# Changing a minibinder against an RsbRD N-terminal domain protein

The target was the RsbT co-antagonist protein RsbRD N-terminal domain-containing protein from Chlorobiaceae.

Target sequence: MSTTWDRVIRENRNEILRRWQEGVLDLFSEKIAPGSPIGAALADGMGMILDGFALGSERCSDGLERVARILAVHPIRPSRSMSMFMHLKTILLSVAPDGADSEACSSRIETLTLEAFDSFMAHREKIYQLKVEEALGRMHMLQRSVQS

Starting binder: SEAEEELVKLVEEILKERGHDPKELLEFIHSLLLPVKRAAEEAAEEGEPDPEDSEGALTARVAFRLIEEELKAKGASDEEIERVKKAYLKAVQ

Folding the sequences together gives this model.
């Protein structure tokens, strides 16, 4: 089962990655070139996810972390960010031979989406925490300035 | 830009001296520059009265703290981090 999906991905890797990157870059409010720093960083992380896809979600974790970290610092809604995995599912099913195990593919996509959501939200929580800390520190500095 | 090139050189130097591959952190830094610069541009267009208290300035400081934490985790000294901060602030205007 995983050997079949591993073969499908290896045989179509460049096409899958190109189409997947195109869809992920469309999530941004600005036009981002595939060869830009952001485009290249996303492609590296997405490539790691593809290479581990058939082997297990554990093998995808570094790629998921890299992609989630990049998306979390941009103003993209969590549900919109996670939709990238629905796009991957569509791509994988479109390049697979007839009779490919679509249920195994869907199950792996669901697992990856949930893990990516956890990673994305952990980064968003960190960013929010830092925003609160910076705002409180600025307020305390201004209060001391007024009181002296 | 010159400020971005200086930032890249400092991060490369710091990480390579400690046996770390700088590629992943540099990719992350590059990905941060766009939203930070955009936030600064939006704050300027709205005419915020205090640039240091703007949403753009807050965004820039928060983004640097993400970079700082990773540099510290990889063994950077406070002095090295301060040099990176100066280059970063020039790069984001």
């Amino acid at each position: 089962m995983s050997t079949t999906w591993d073969r499908v991905i290896r045989e179509n890797r460049n096409e899958i990655l190109r189409r997947w990157q195109e869809g992920v870059l469309d999530l941004f409010s600005e036009k981002i070139a595939p060869g830009s720093p952001i485009g290249a960083a996303l492609a590296d992380g997405m490539g790691m996810i593809l290479d581990g896809f058939a082997l297990g979600s554990e093998r995808c974790s570094d790629g998921l972390e890299r992609v989630a970290r990049i998306l979390a610092v941009h103003p993209i809604r969590p549900s919109r960010s996670m939709s990238m995995f629905m796009h991957l599912k569509t791509i994988l099913l479109s390049v697979a031979p007839d009779g490919a195990d679509s249920e195994a593919c869907s199950s792996r996509i669901e697992t990856l989406t949930l893990e990516a959501f956890d990673s994305f939200m952990a980064h968003r929580e960190k960013i929010y925490q830092l925003k609160v800390e910076e705002a409180l520190g600025r307020m305390h500095m201004l209060q001391r300035s007024v009181q002296s | 830009s010159e400020a971005e090139e200086e930032l890249v050189k400092l991060v490369e130097e710091i990480l390579k001296e400690r046996g770390h591959d700088p590629k992943e952190l540099l990719e992350f830094i590059h990905s941060l520059l766009l939203p930070v610069k955009r936030a600064a541009e939006e704050a300027a267009e709205e005419g915020e009265p205090d640039p240091e208290d703007s949403e753009g300035a807050l965004t820039a400081r928060v983004a640097f703290r993400l970079i700082e934490e990773e540099l510290k985790a990889k063994g950077a000294s406070d002095e090295e981090i301060e040099r990176v901060k100066k280059a970063y602030l020039k790069a984001v205007q």

All structures and binding effects here were predicted from computer models, not measured.

## Phe28Leu and Leu32Pro

The first mutant, Phe28Leu with Leu32Pro in binder helix 2, was predicted to bind far worse than the starting sequence. Both original residues rested against the target's Val73. Leu28 kept only a contact with target Arg69, and Pro32 hardly reached Val73. Proline may also have distorted the helix, since it cannot donate a backbone hydrogen bond.

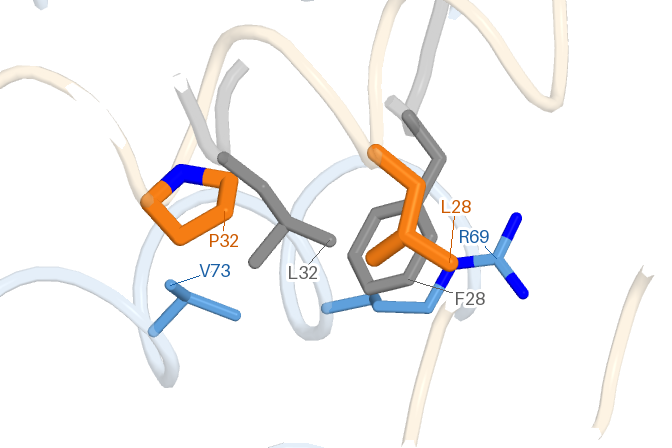
Phe28Leu and Leu32Pro near target Arg69 and Val73, with old side chains gray, new ones orange and target residues blue. The close-ups each come from a single predicted structure, whose polar contacts are dashed; the text follows the consensus of the predictions, so the two can differ.

## Leu32Ile and Arg38Ile

Leu32Ile with Arg38Ile lowered predicted affinity. Ile32 still met target Val73, while Ile38, further along helix 2, settled against target Glu30 and binder Leu34 lost that contact. Neither change could be blamed separately.

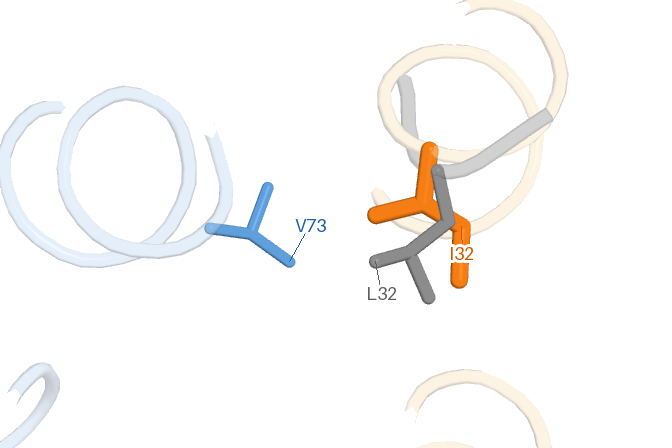
Leu32Ile beside target Val73.

## Leu32Gln and Leu66Arg

Pairing Leu32Gln with Leu66Arg was computed to be strongly unfavorable, and the mutant could not be placed reliably. The leucines, on helices 2 and 3, had covered target Val73 and Leu130, respectively. Polar replacements probably suited these greasy partners poorly.

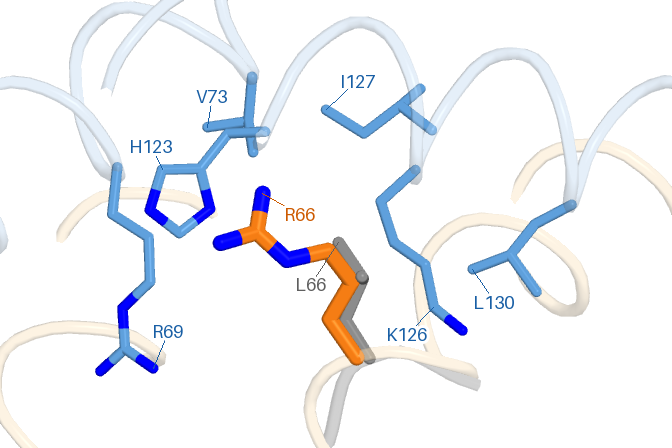
Leu66Arg overlaid on the parent's pose, near target Lys126, Ile127 and Leu130.

## Leu34Phe

With Leu34Phe alone, the binder was predicted to bind worse. This helix 2 leucine had touched target Glu30 and Ile38, whereas phenylalanine kept only Glu30. The backbone hydrogen bond between binder Ser31 and target His74 also disappeared, suggesting that the ring nudged the helix.

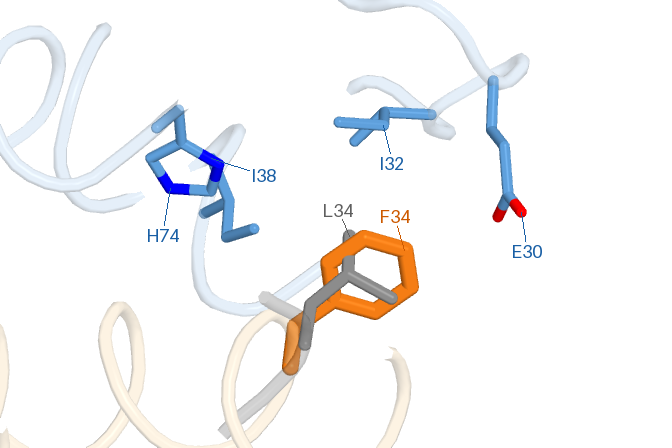
Leu34Phe among target Glu30, Ile32, Ile38 and His74.

## Ser31Trp and Val62Trp

Predicted affinity was far lower with Ser31Trp and Val62Trp, and no trustworthy bound arrangement emerged. Ser31 had sat against target Ile70 and His74, and Val62, on helix 3, against target Leu130, Lys131 and Glu134. One or both sites probably lacked room for tryptophan.

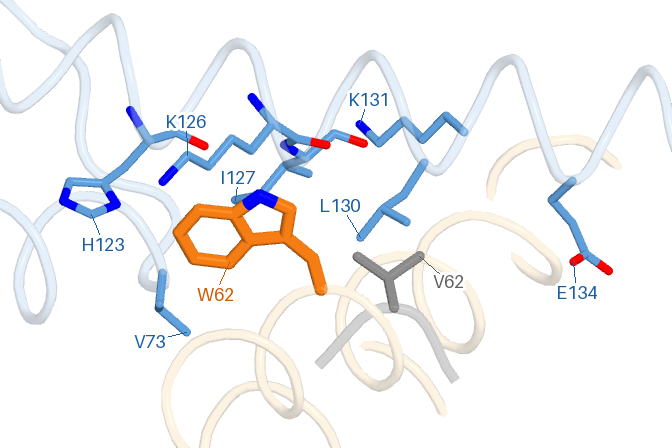
Val62Trp near target Leu130, Lys131 and Glu134.

## Glu41Arg and Thr59Asn

The mutant carrying Glu41Arg and Thr59Asn was predicted to bind better and became the parent sequence. Neither old residue had a steady target contact. Arg41, on helix 2, now grazed target Glu30, and Asn59, on helix 3, grazed target Lys131. Replacing a negative charge with a positive one near Glu30 may have helped, but such faint contacts did not settle the cause.

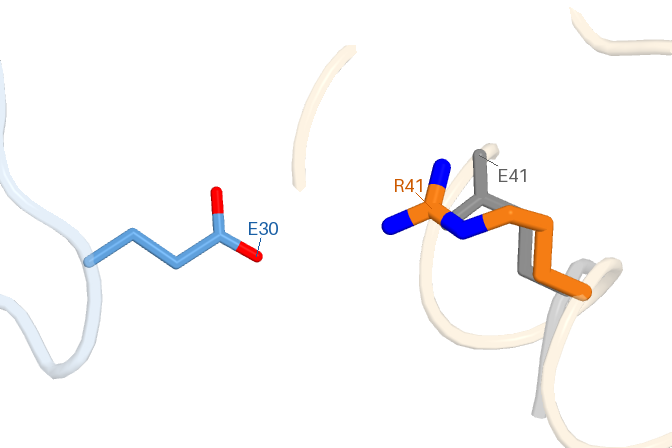
Glu41Arg beside target Glu30.

## Arg38Gln

Arg38Gln was computed to be unfavorable. In the new parent sequence, Arg38 formed a salt bridge with target Glu30. Glutamine still touched Glu30 but traded the bridge for a hydrogen bond to target Ser29. Binder Leu34 also lost Glu30, and binder Asp50 lost its bridge to target Arg138, so the cost may have arisen elsewhere.

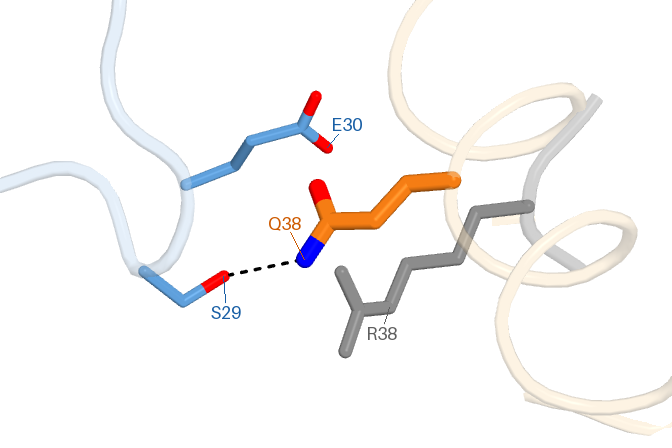
Arg38Gln with target Ser29 and Glu30.

## Pro35Arg

Pro35Arg raised predicted affinity and was carried forward. Proline had contacted only target His74. Arginine lay along target Val73, His74 and Pro75 and hydrogen-bonded to the Val73 backbone, while binder Ser31 gained a hydrogen bond to the backbone of target Ile70. The longer reach, perhaps with the removal of a proline from helix 2, apparently outweighed the nearby positive charge of target Lys131.

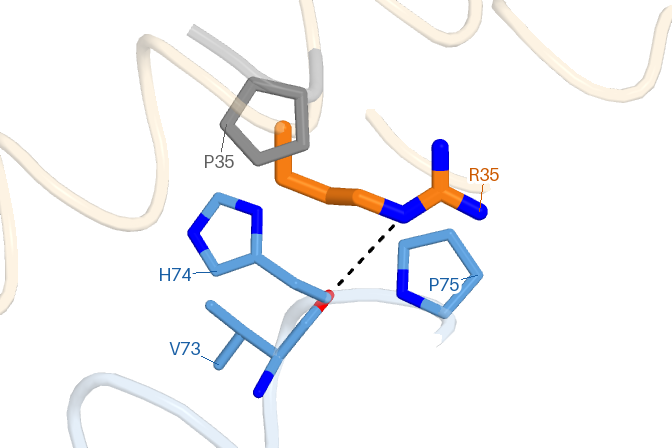
Pro35Arg with target Val73, His74 and Pro75.

## Leu58Ile

Leu58Ile left predicted affinity about the same and was not kept. Leucine, on helix 3, had leaned on target Lys131 and Glu134, while isoleucine only brushed Lys131. That packing seemed to contribute little.

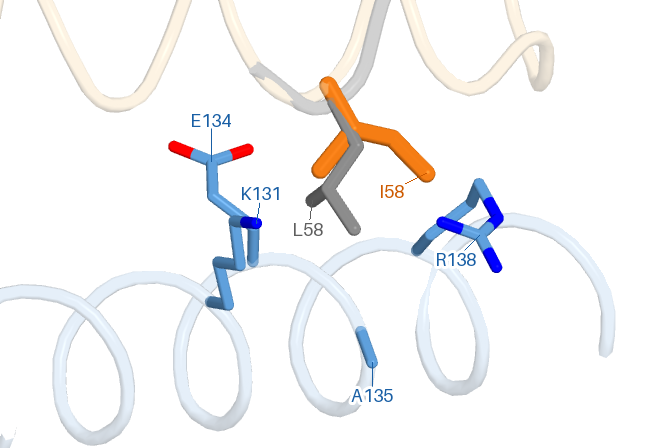
Leu58Ile near target Lys131, Glu134, Ala135 and Arg138.

## Leu25Gln and Arg35Val

Together, Leu25Gln and Arg35Val were computed to be unfavorable. Valine retained target Val73 and His74 but lost Pro75 and the hydrogen bond to the Val73 backbone, as might be expected of a short, nonpolar side chain. Gln25, on helix 2, gave up a marginal contact with target Arg69. Either change could have been responsible.

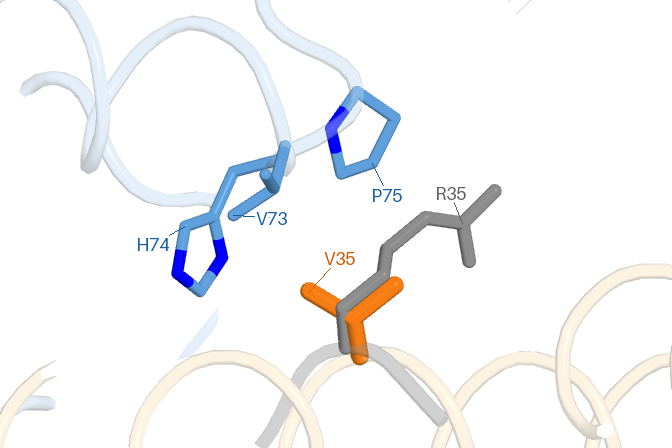
Arg35Val with target Val73, His74 and Pro75.

## Leu34Phe and Glu52Asn

The mutant combining Leu34Phe with Glu52Asn was predicted to bind worse. Loop position 52 scarcely reached target Arg138 before or after. This time phenylalanine kept the leucine's partners, target Ile32, Ile38 and His74, and added Glu30. However, binder Ser31 lost its backbone-mediated hydrogen bonds with target Ile70 and His74, again hinting at crowding.

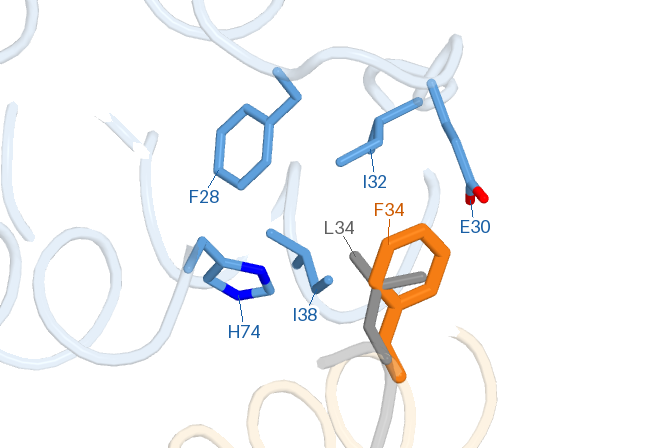
Leu34Phe near target Glu30, Ile32, Ile38 and His74.

## Phe28Leu and Leu34Phe

Predicted affinity was lower for Phe28Leu with Leu34Phe. Leu28 lost target Val73, while Phe34 added target Glu30. All three Phe34 mutants lacked the backbone hydrogen bond between binder Ser31 and target His74, so the ring plausibly fitted at its neighbor's expense.

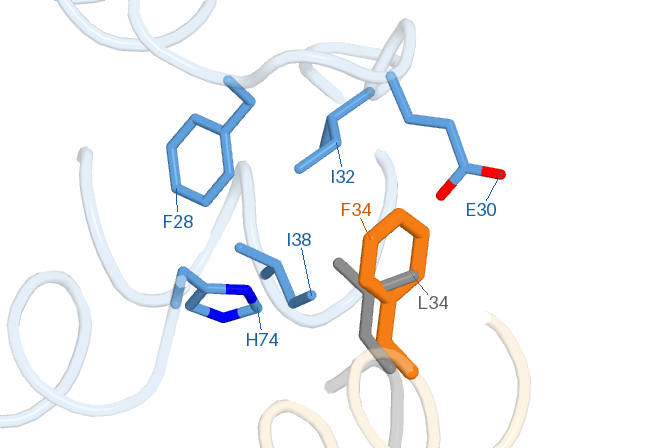
Leu34Phe with target Phe28, Glu30, Ile32, Ile38 and His74.

## Leu25Arg

The Leu25Arg mutant was predicted to bind far worse, and its position on the target was uncertain. Leu25 had only skimmed target Arg69, so lost contact could hardly explain this. Arginine may have repelled Arg69 or disturbed the binder's own fold.

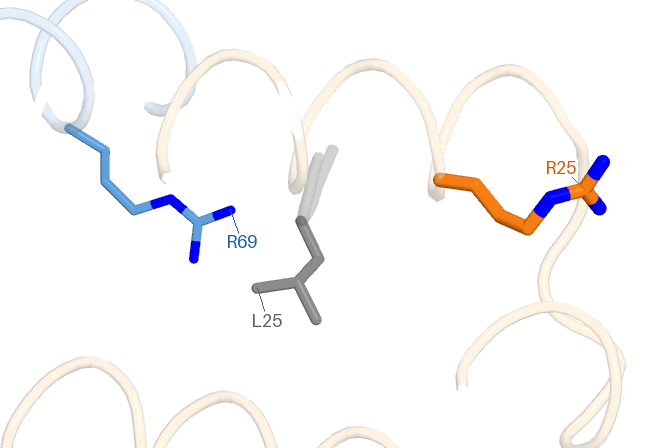
Leu25Arg overlaid on the parent's pose, beside target Arg69.

## Ser31Ala and Arg38Glu

Ser31Ala with Arg38Glu was computed to be roughly neutral, and the parent sequence stayed. Alanine lost serine's side-chain hydrogen bonds but preserved the packing against target Ile70 and the backbone bond to target His74. Glu38 replaced a salt bridge to target Glu30 with a pairing of like charges. Unless the changes offset each other, neither the hydroxyl nor that bridge was essential.

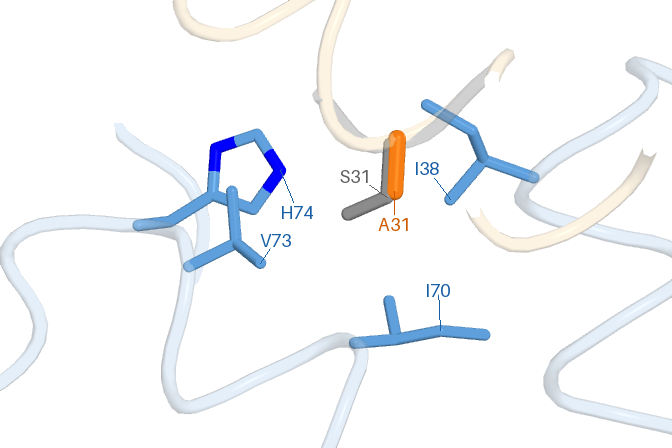
Ser31Ala among target Ile38, Ile70, Val73 and His74.

## Glu24Pro and Phe28His

Glu24Pro with Phe28His was computed to be favorable, and both entered the parent sequence. Pro24 kept a backbone hydrogen bond to target Arg69 but lost the packing and salt bridge with target Arg66. His28 held on to Arg69 and, like Leu28 earlier, lost target Val73. These contacts did not explain the gain. Proline is often tolerated near the start of a helix and might have steadied helix 2, but neither change was tested alone.

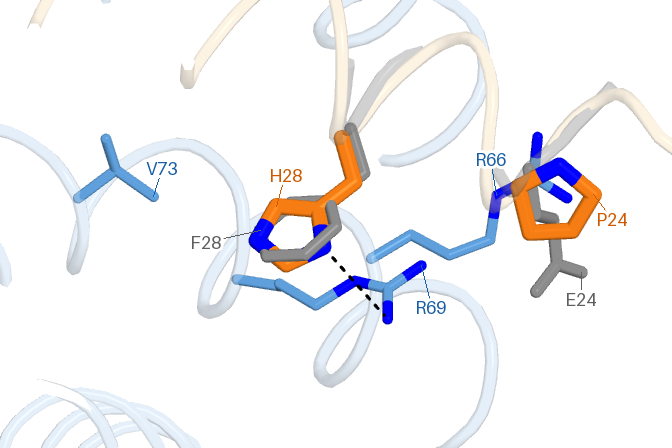
Glu24Pro and Phe28His near target Arg66, Arg69 and Val73.

## Glu55Asp

Glu55Asp, on helix 3, lowered predicted affinity. Glutamate had formed a salt bridge with target Lys131, where aspartate made a backbone hydrogen bond instead. Binder Leu58 also lost Lys131, and binder Glu52 lost its bridge to target Arg138. Since the charge was unchanged, side-chain length probably mattered.

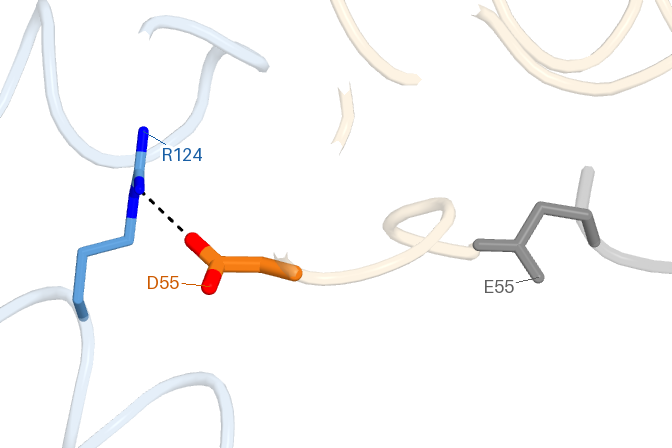
Glu55Asp with target Arg124, the old binder overlaid on the new pose.

## Glu52Val and Glu55Arg

With Glu52Val and Glu55Arg, the binder was predicted to bind worse. The glutamates' salt bridges to target Arg138 and Lys131 vanished: Val52 just grazed Arg138, and Arg55 found no lasting partner. Binder Asn59 also lost a hydrogen bond to Lys131. This positive patch appeared to prefer acidic partners.

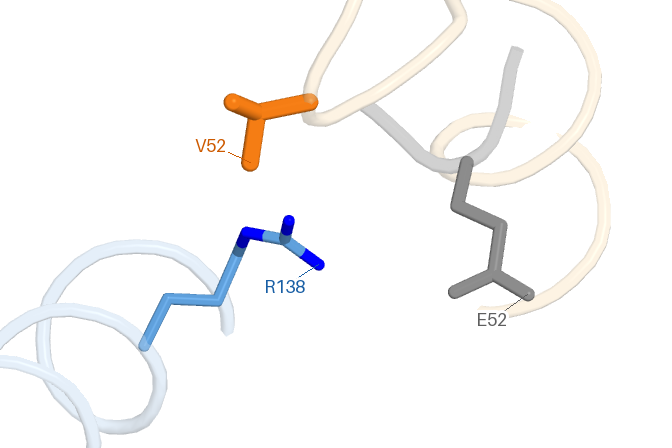
Glu52Val beside target Arg138, the old binder overlaid on the new pose.

## Glu24Pro, Phe28His, Pro35Arg, Glu41Arg and Thr59Asn together

The best design carried these five changes and was predicted to bind far better than the start, in a confidently modelled complex.

Final binder: SEAEEELVKLVEEILKERGHDPKPLLEHIHSLLLRVKRAAREAAEEGEPDPEDSEGALNARVAFRLIEEELKAKGASDEEIERVKKAYLKAVQ

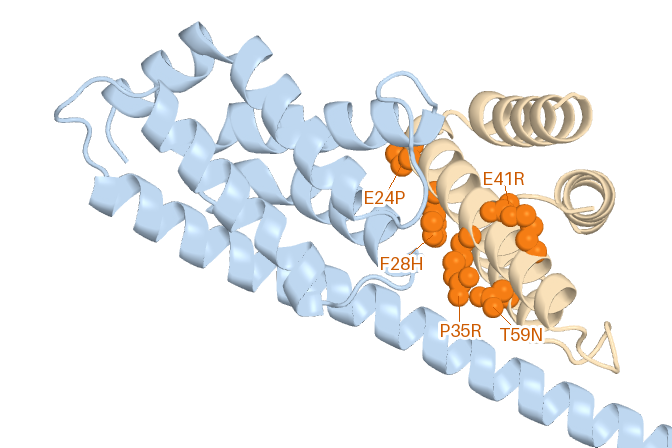
The final complex, with the target pale blue, the binder pale orange and the changed side chains as orange spheres.

So what did the predictions favor? On binder helix 2, they favored a small residue at 31 against target Ile70 and His74, leucine at 32 on target Val73, leucine at 34 by target Ile38, and arginine at 35 along target Val73 to Pro75. Pro24 with His28, and Arg41 with Asn59, were supported only as pairs. In the final model, Arg41 bridged to target Glu30 and Asn59 hydrogen-bonded to target Lys131.

On helix 3, the favored design covered target Leu130 with nonpolar Val62 and Leu66 and set complementary charges nearby. Binder Glu55 met target Lys131, and the loop's Glu52 and Asp53 met target Arg138. Binder Arg61, Arg65, Glu69 and Glu70 also formed salt bridges, though they were never varied.

The predictions argued against phenylalanine at binder position 34, arginine at 25, glutamine at 38 and a shorter acid at 55. On the weaker evidence of paired changes, they also discouraged tryptophan at 31 or 62, proline at 32, polar residues at 32 or 66, and giving up the acids at 52 and 55.